Study questions on a minibinder for the bacterial toxin RelE

The target is the addiction module toxin RelE, from bacteria.

Target sequence: MFAIEFTPEAKDDLGWFKKNERKLILDGIEANLRYEPTVITANRKQLRPNRTAKWELRIDRYRVFYDVTSVVQIVSIEAVGLKLRNKLYFRGKERQL

Starting binder sequence: DEWEKLFKLLRAIFVIARRKGNKSGMEKVEALYRLAQRELAKGDDPEKAREISKLAEEVYESL

Structure prediction before any mutation:
């Protein structure tokens, strides 16, 4: 099973959310990224090249951006955003990947 | 157990190397991880795990 680590940017993003929101996000990360994090599912997709991450996990309205280093079995959480009205926000600021 | 400690150590060093942007360090840890997997597949030899742990510590010191 994969080890999950959080980048400084991802930790800052998580700090923007309320405690109950952070719990939902962290529970979803645990449930979905410990095993087979590079298998495409309804909730996991590979992203086109960008500066944030190669993979996206969807948890309700939250979006978790992550990279995987399979050799060492590590998932790196790069950023966490909010999808609202079909727009993506990081710490209250709209950003496209 | 020594093998479990070794894999945990290698992952920790990898995260540190990645944070520093040290590509050479990341590659060295990946190579040691593969070596550890191959040696464990030959049988559980705790002394081999300790030998690879010393190599991992050398990579860490060079980051």
């Amino acid at each position: 099973m994969f080890a999950i680590e959080f980048t400084p940017e991802a930790k800052d993003d998580l700090g923007w959310f309320k405690k109950n929101e952070r719990k939902l996000i962290l529970d979803g990360i645990e449930a979905n990224l410990r095993y087979e994090p590079t298998v495409i599912t309804a909730n996991r997709k590979q992203l086109r090249p960008n500066r944030t991450a190669k993979w996206e996990l969807r948890i309700d309205r939250y979006r978790v951006f992550y990279d995987v280093t399979s050799v060492v079995q590590i998932v790196s959480i790069e950023a966490v955003g909010l999808k609202l009205r079909n727009k993506l926000y990081f710490r209250g600021k709209e950003r496209q990947l | 157990d020594e093998w479990e400690k070794l894999f945990k150590l290698l992952r920790a060093i990898f995260v540190i190397a990645r944070r520093k942007g040290n590509k050479s360090g990341m590659e060295k840890v990946e190579a040691l991880y593969r070596l550890a997997q191959r040696e464990l597949a030959k049988g559980d030899d705790p002394e081999k795990a300790r030998e690879i742990s010393k190599l991992a510590e050398e990579v860490y010191e060079s980051l």

Every structure and every outcome given here is computed by a model; none has been measured in an experiment.

The starting binder is the first baseline. In its helix 1, R11 packs against V72 and I74 of the target. The first candidate carries the substitution R11F, trading a long, charged side chain for a flat, hydrophobic ring. Does F11 suit this spot?

Prediction: R11F is predicted to weaken binding by a large margin, so the baseline keeps R11. The model does not settle where the F11 side chain sits, so no new contacts can be described. The ring gives up arginine's charge and polarity, which may matter here, but the contacts alone do not explain so large a loss.

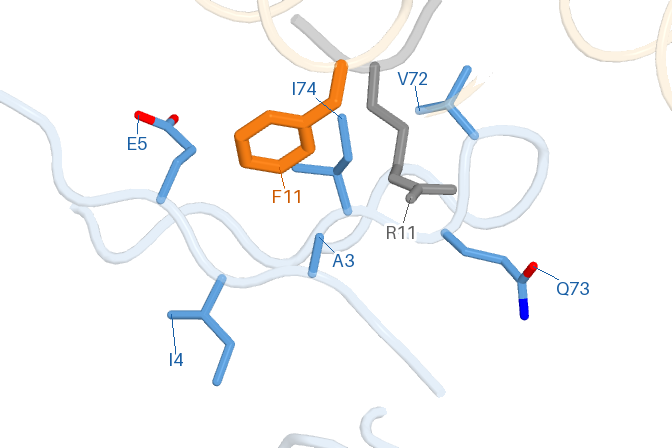
Close-up of R11F, with the old side chain in gray, the new one in orange and target residues A3, I4, E5, V72, Q73 and I74 in blue. The close-ups each come from a single predicted structure, whose polar contacts are dashed; the discussion ignores those that don't recur across predictions.

One helical turn further along helix 1, the binder's V15 packs against the target's E5. The next candidate has V15E, which puts an acidic side chain where a small hydrophobic one was. How does the candidate compare with the baseline?

Prediction: the candidate is predicted to bind far more weakly, and V15 stays. The position of E15 is not modelled with confidence. A likely reason is charge: the residue that V15 touches is itself a glutamate, and two negative groups close together tend to repel each other.

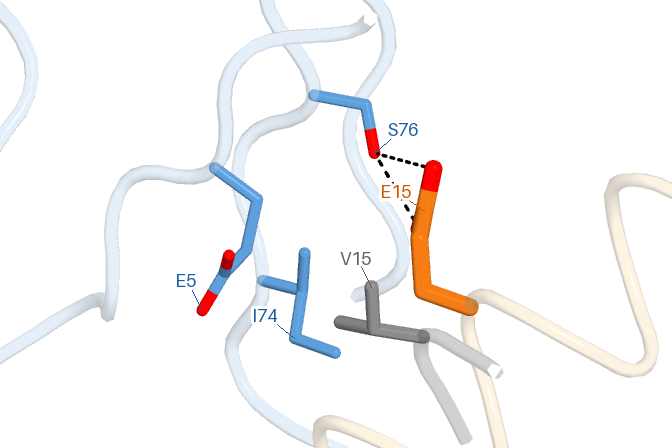
Close-up of V15E, with target residues E5, I74 and S76.

The binder's R19, also in helix 1, forms a salt bridge with the target's E5 and packs against its P8. The substitution R19Y replaces the positive charge with a large aromatic ring that carries a hydroxyl group. Is that a fair exchange?

Prediction: R19Y is predicted to weaken binding, plainly though not drastically, and the baseline is unchanged. Y19 still packs against P8, but the salt bridge with E5 is gone. The likely reason is that the neutral tyrosine cannot replace arginine's charge pairing with an acidic residue.

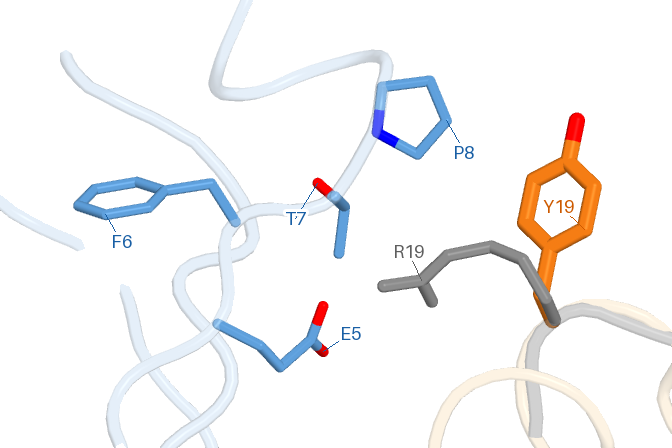
Close-up of R19Y, with target residues E5, F6, T7 and P8.

Now two neighbours change together, R18K/R19L. In the baseline, the binder's R18 forms salt bridges with E5, D67 and E78 of the target and a hydrogen bond to S76, while R19 pairs with E5 and packs against P8. One substitution keeps the positive charge and the other removes it. What happens to the pair?

Prediction: the double candidate is predicted to bind much more weakly, so both arginines remain. Neither K18 nor L19 is placed with confidence. Losing a positive charge beside acidic target residues probably hurts, but the two changes came together, and this candidate cannot show how much each contributes.

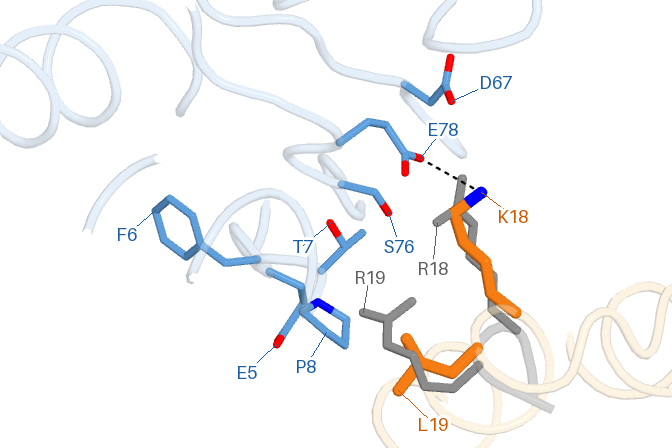
Close-up of R18K and R19L, with target residues E5, F6, T7, P8, D67, S76 and E78.

In helix 2, the binder's Y33 packs against V71 and V72 of the target and makes a hydrogen bond to Q73. The substitution Y33F removes only the hydroxyl group and keeps the ring. Does the binder miss it?

Prediction: Y33F is predicted to strengthen binding, and F33 becomes part of the baseline. The ring still packs against V71 and V72, while its hydrogen bond to Q73 disappears. Elsewhere, the binder's R11 now makes hydrogen bonds to Q73 and to the backbone of V72. The gain may reflect a less polar ring against two valines, with R11 making up for the lost hydrogen bond.

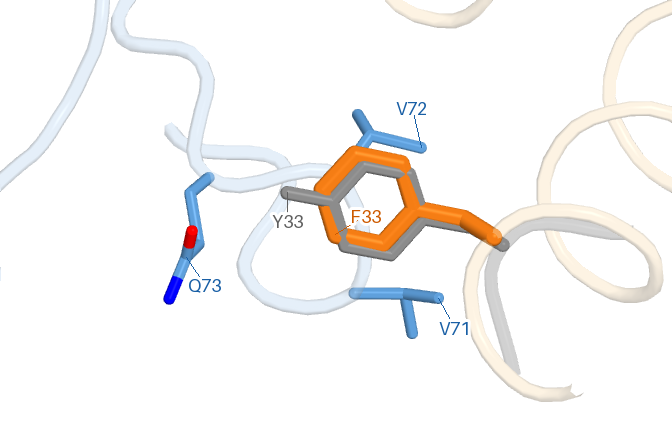
Close-up of Y33F, with target residues V71, V72 and Q73.

The next candidate makes two substitutions in the new baseline, R18L/F33M. The binder's R18 holds salt bridges with the target's E5, D67 and E78, and F33 packs against V71 and V72. Both newcomers are flexible and hydrophobic. Can they take over?

Prediction: together they are predicted to weaken binding greatly, and the baseline keeps R18 and F33. L18 packs against E5, F6, T7 and S76, and M33 still reaches both valines. The binder's K23 gains a salt bridge with E78, but R11 loses its hydrogen bond to Q73, R19 loses one to the backbone of F6, and E30 no longer packs against V71. Uncharged L18 cannot pair with the acidic residues, a probable part of the cost, though the share due to F33M is unknown.

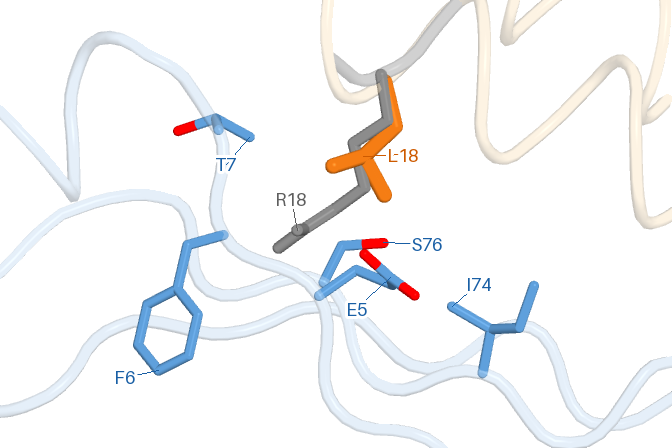
Close-up of R18L, with the old binder laid onto the new pose and target residues E5, F6, T7, I74 and S76.

Consider R11F/V15P. In the current baseline, the binder's R11 makes hydrogen bonds to Q73 and to the backbone of V72 and packs against I74, while V15 packs against E5. Would a phenylalanine and a proline in helix 1 be tolerated?

Prediction: the pair is predicted to bind far more weakly than the baseline, which stays as it was. Neither new side chain has a reliable modelled position. Proline usually disturbs the middle of a helix, which is a plausible contributor, but F11 arrives at the same time and the effects cannot be separated.

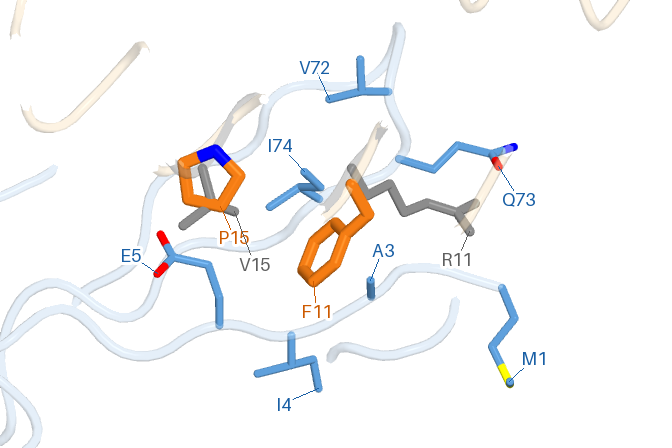
Close-up of R11F and V15P, with the variant laid onto the earlier design's pose and target residues M1, A3, I4, E5, V72, Q73 and I74.

One substitution in each helix comes next: F14W/R34M. The binder's F14 packs against T69, V72 and I74 of the target, and its R34 packs against V71. The first change enlarges an aromatic ring; the second swaps a charged chain for a neutral, hydrophobic one. What is the combined effect?

Prediction: this candidate is predicted to bind more tightly, and the baseline now carries W14 and M34 as well as F33. W14 and M34 touch the same target residues as their predecessors. In addition, the binder's E30 packs against V72 and F33 against Q73, while R18 loses its salt bridge with D67. More hydrophobic surface against the valines may explain the gain, but it belongs to the pair, not to either change alone.

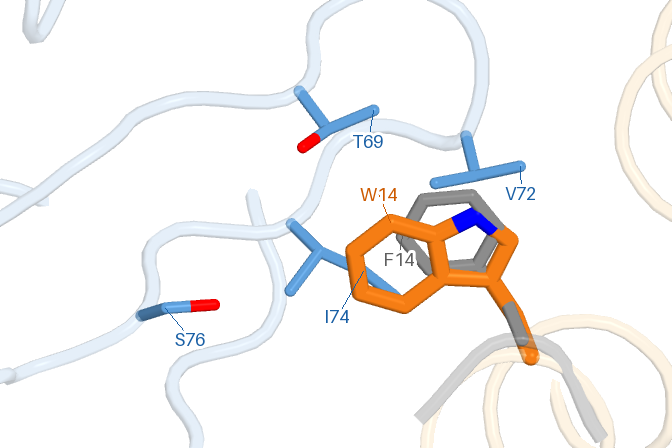
Close-up of F14W, with target residues T69, V72, I74 and S76.

The binder's F33 now packs against V71, V72 and Q73 of the target. F33H keeps an aromatic ring but makes it smaller and polar. Is an aromatic ring of any kind enough?

Prediction: F33H is predicted to weaken binding by a wide margin, so F33 stays. H33 makes a hydrogen bond to the backbone of V71 and packs against V72, but its packing against V71 and Q73 is lost. Apparently the new hydrogen bond does not repay the loss of hydrophobic contact.

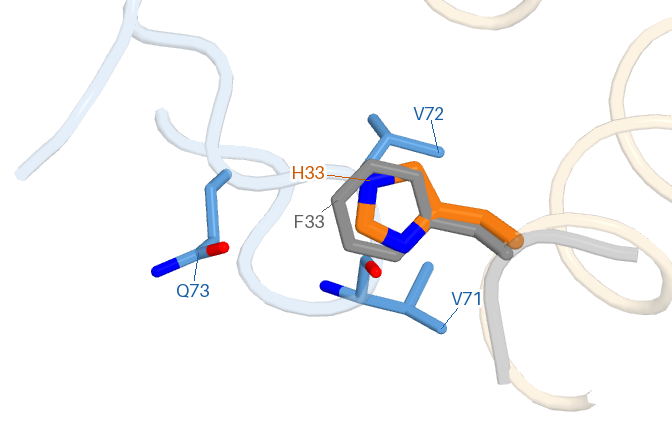
Close-up of F33H, with target residues V71, V72 and Q73.

In the baseline, the binder's R19 forms a salt bridge with E5, makes a hydrogen bond to the backbone of F6, and packs against T7 and P8. R19K preserves the positive charge on a different side chain. Is charge all that this position needs?

Prediction: the lysine candidate is predicted to bind much more weakly, and R19 is retained. K19 makes only slight contact with E5, and the other listed contacts are gone. Arginine's larger head group can hold several polar contacts at once, which probably matters here as much as the charge.

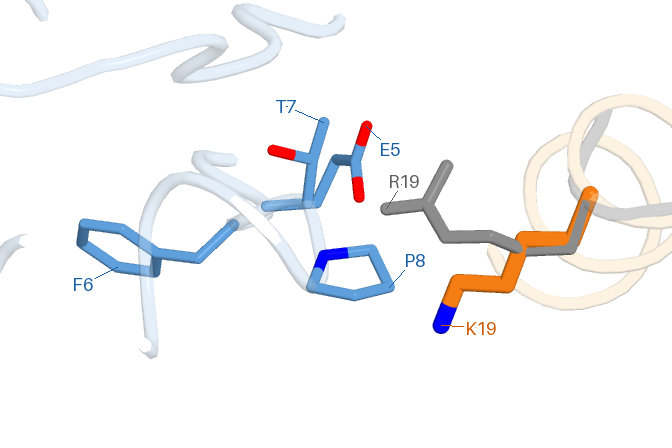
Close-up of R19K, with target residues E5, F6, T7 and P8.

The next candidate is R11P/R19Y. The binder's R11 makes hydrogen bonds to Q73 and to the backbone of V72 and packs against I74; R19 has the E5, F6, T7 and P8 contacts just described. How does the double change fare?

Prediction: a large weakening of binding is predicted, and both arginines stay in the baseline. The model is unsure where P11 and Y19 sit. R19Y alone was predicted to be harmful in the starting binder, and proline tends to disrupt helices, so both may contribute, in proportions that remain unknown.

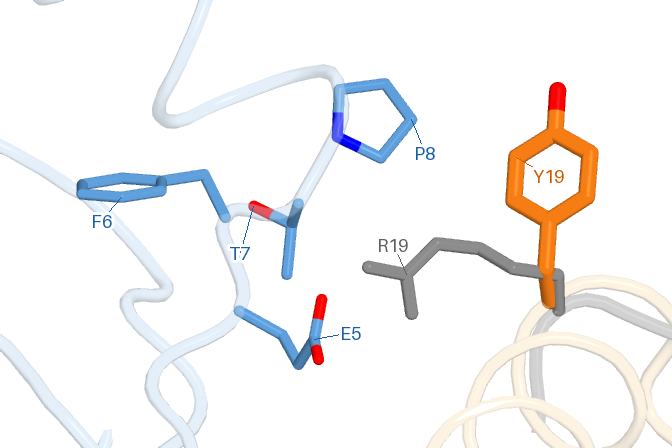
Close-up of R19Y, with target residues E5, F6, T7 and P8.

V15A is a gentler change at the binder residue that packs against the target's E5. Alanine is also small and hydrophobic, and it suits a helix well. Does trimming the side chain matter?

Prediction: V15A is predicted to weaken binding strongly, leaving V15 in place. A15 hardly reaches E5. Nearby, the binder's R18 loses its hydrogen bond to S76 and R19 loses its hydrogen bond to the backbone of F6. The smaller side chain probably leaves a gap, and the neighbouring arginines seem less well placed as a result.

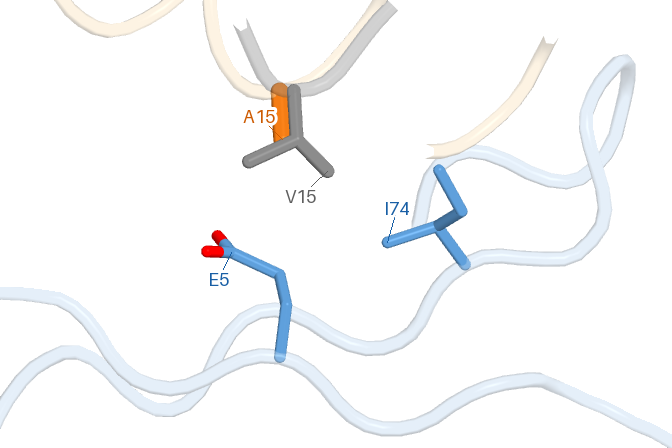
Close-up of V15A, with target residues E5 and I74.

R11Y tests a ring that carries a polar group. The arginine it replaces makes hydrogen bonds to the target's Q73 and to the backbone of V72, and packs against I74. Can tyrosine do the same work?

Prediction: with Y11 the binder is predicted to bind far more weakly, and the baseline holds on to R11. The tyrosine has no dependable modelled position, so its contacts cannot be compared. A bulky, rigid ring may simply fit poorly here, though the contacts do not prove it.

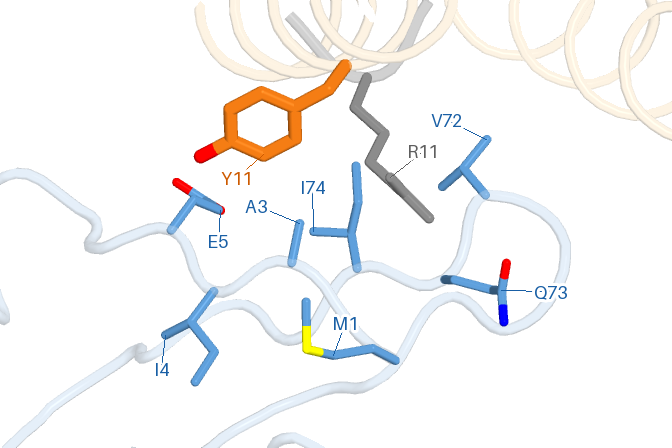
Close-up of R11Y, with target residues M1, A3, I4, E5, V72, Q73 and I74.

With R11Q, the same binder position receives a shorter, uncharged side chain that can still form hydrogen bonds. The contacts at stake are those to Q73, the backbone of V72, and I74. Is the positive charge needed?

Prediction: R11Q is predicted to strengthen binding, and Q11 joins W14, F33 and M34 in the baseline. Q11 makes hydrogen bonds to the backbone of both V72 and Q73 and still packs against I74. It seems that flexibility and polarity count for more here than charge, although such similar contacts do not fully explain the improvement.

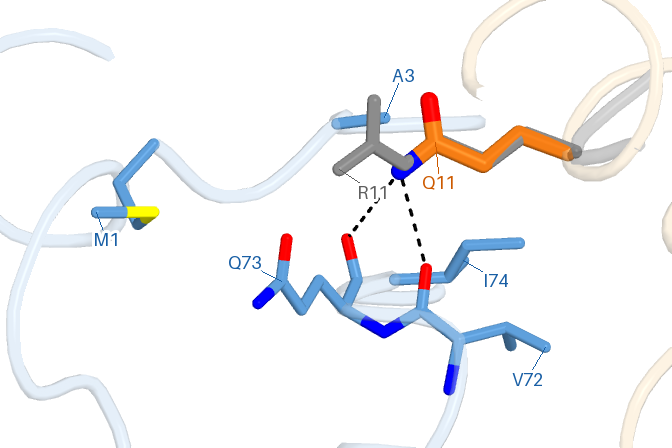
Close-up of R11Q, with target residues M1, A3, V72, Q73 and I74.

The binder's R18 currently forms salt bridges with E5 and E78 of the target and a hydrogen bond to S76. R18M substitutes a long, flexible chain with no charge. Can length alone hold the position?

Prediction: R18M is predicted to weaken binding severely, so R18 remains. M18 has only a faint contact with E5, and the binder's R19 loses its packing against P8. The simplest explanation is that methionine offers no positive charge to the target's two glutamates.

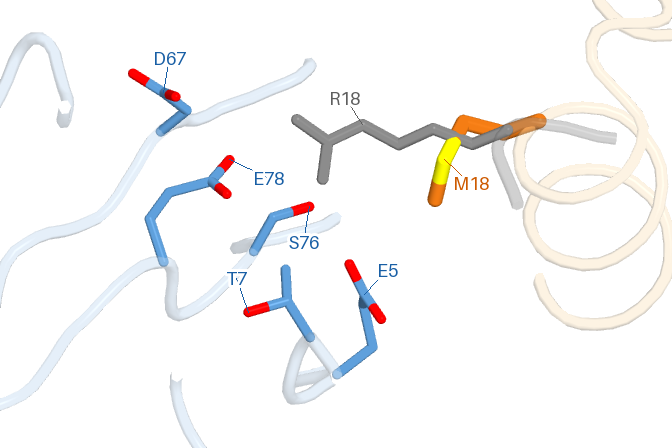
Close-up of R18M, with target residues E5, T7, D67, S76 and E78.

F33 of the binder packs against V72 and Q73 of the target. F33E puts a negatively charged, non-aromatic side chain in its place. Will the interface accept it?

Prediction: the glutamate candidate is predicted to bind much more weakly than the baseline, which keeps F33. The model gives no trustworthy position for E33. A charged group is a poor match for a hydrophobic neighbour such as V72, which is the probable reason.

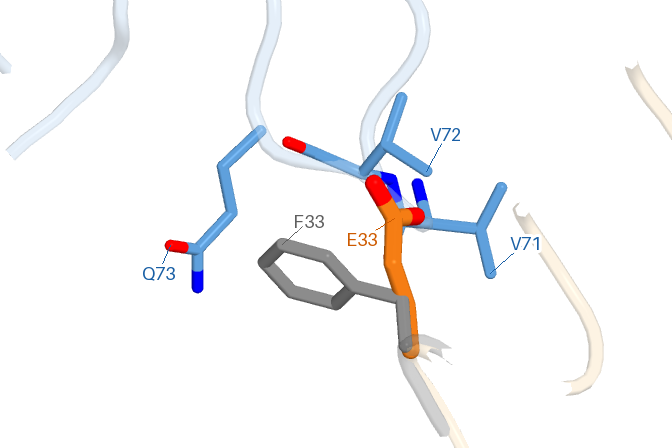
Close-up of F33E, with the variant laid onto the earlier design's pose and target residues V71, V72 and Q73.

The next candidate combines R19K/F33V. The binder's R19 pairs with E5, makes a hydrogen bond to the backbone of F6 and packs against P8; F33 packs against V72 and Q73. One change keeps the charge, and the other keeps the hydrophobic character. Is that enough?

Prediction: this pair is predicted to weaken binding by a large amount, and neither change is kept. K19 lies close to the target's K11, which has the same charge, and V33 makes only marginal contact with V71 and V72. The binder's E30 also stops packing against V72. Repulsion between lysines and the smaller size of valine are both reasonable explanations, but their shares cannot be told apart.

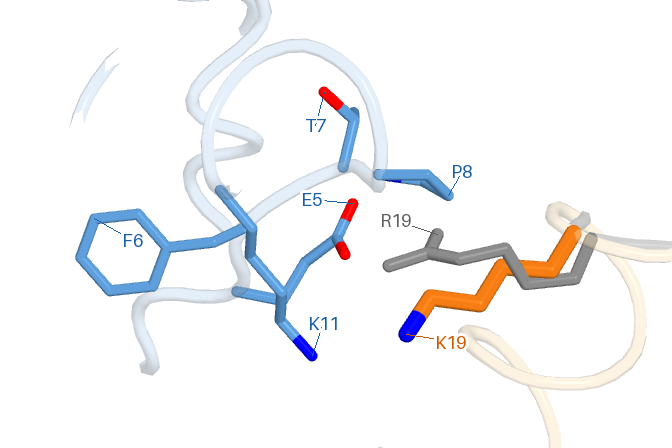
Close-up of R19K, with target residues E5, F6, T7, P8 and K11.

The final design is therefore the starting binder with R11Q/F14W/Y33F/R34M, and it is predicted to bind much more tightly than the start.

Final binder sequence: DEWEKLFKLLQAIWVIARRKGNKSGMEKVEALFMLAQRELAKGDDPEKAREISKLAEEVYESL

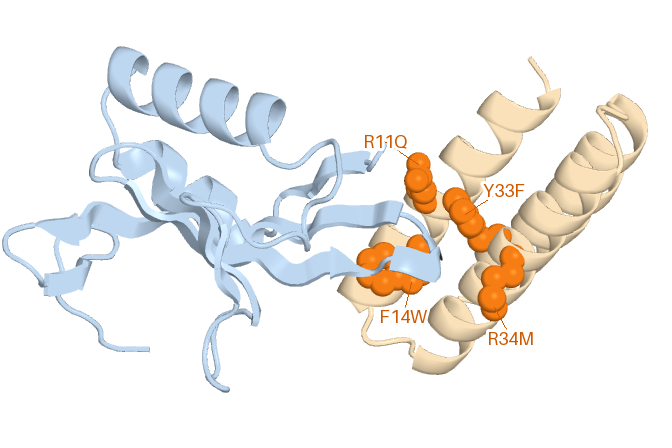
The whole final complex, with the target in pale blue, the binder in pale orange and the side chains that differ from the start as orange spheres.

What, then, does this target want from a binder? The predictions favor two kinds of surface side by side. Towards the target's E5, S76 and E78, they favor arginine at binder positions 18 and 19. Methionine at 18, and tyrosine or lysine at 19, are each predicted to do worse on their own; lysine or leucine at 18 and leucine at 19 were seen only in combinations. Between these contacts and position 11, V15 should stay: glutamate and alanine both fail there in the predictions, while proline was tried only alongside another change.

Towards the target's V71, V72 and I74, the predictions favor hydrophobic side chains. Phenylalanine is preferred at position 33, ahead of tyrosine and well ahead of histidine or glutamate; methionine and valine there were tested only in pairs. Tryptophan at 14 and methionine at 34 are favored as a pair, with no evidence for either alone. Position 11 favors a flexible, polar side chain, glutamine ahead of arginine, and phenylalanine and tyrosine are both predicted to do poorly. E30 touches V71 and V72 but was never varied, so nothing can be said about alternatives.

The main things to avoid are removing positive charge next to the target's acidic residues, placing negative charge at positions 15 or 33, and assuming that a similar residue will do. Lysine for arginine at 19 and alanine for valine at 15 look like mild changes, yet both are predicted to be costly.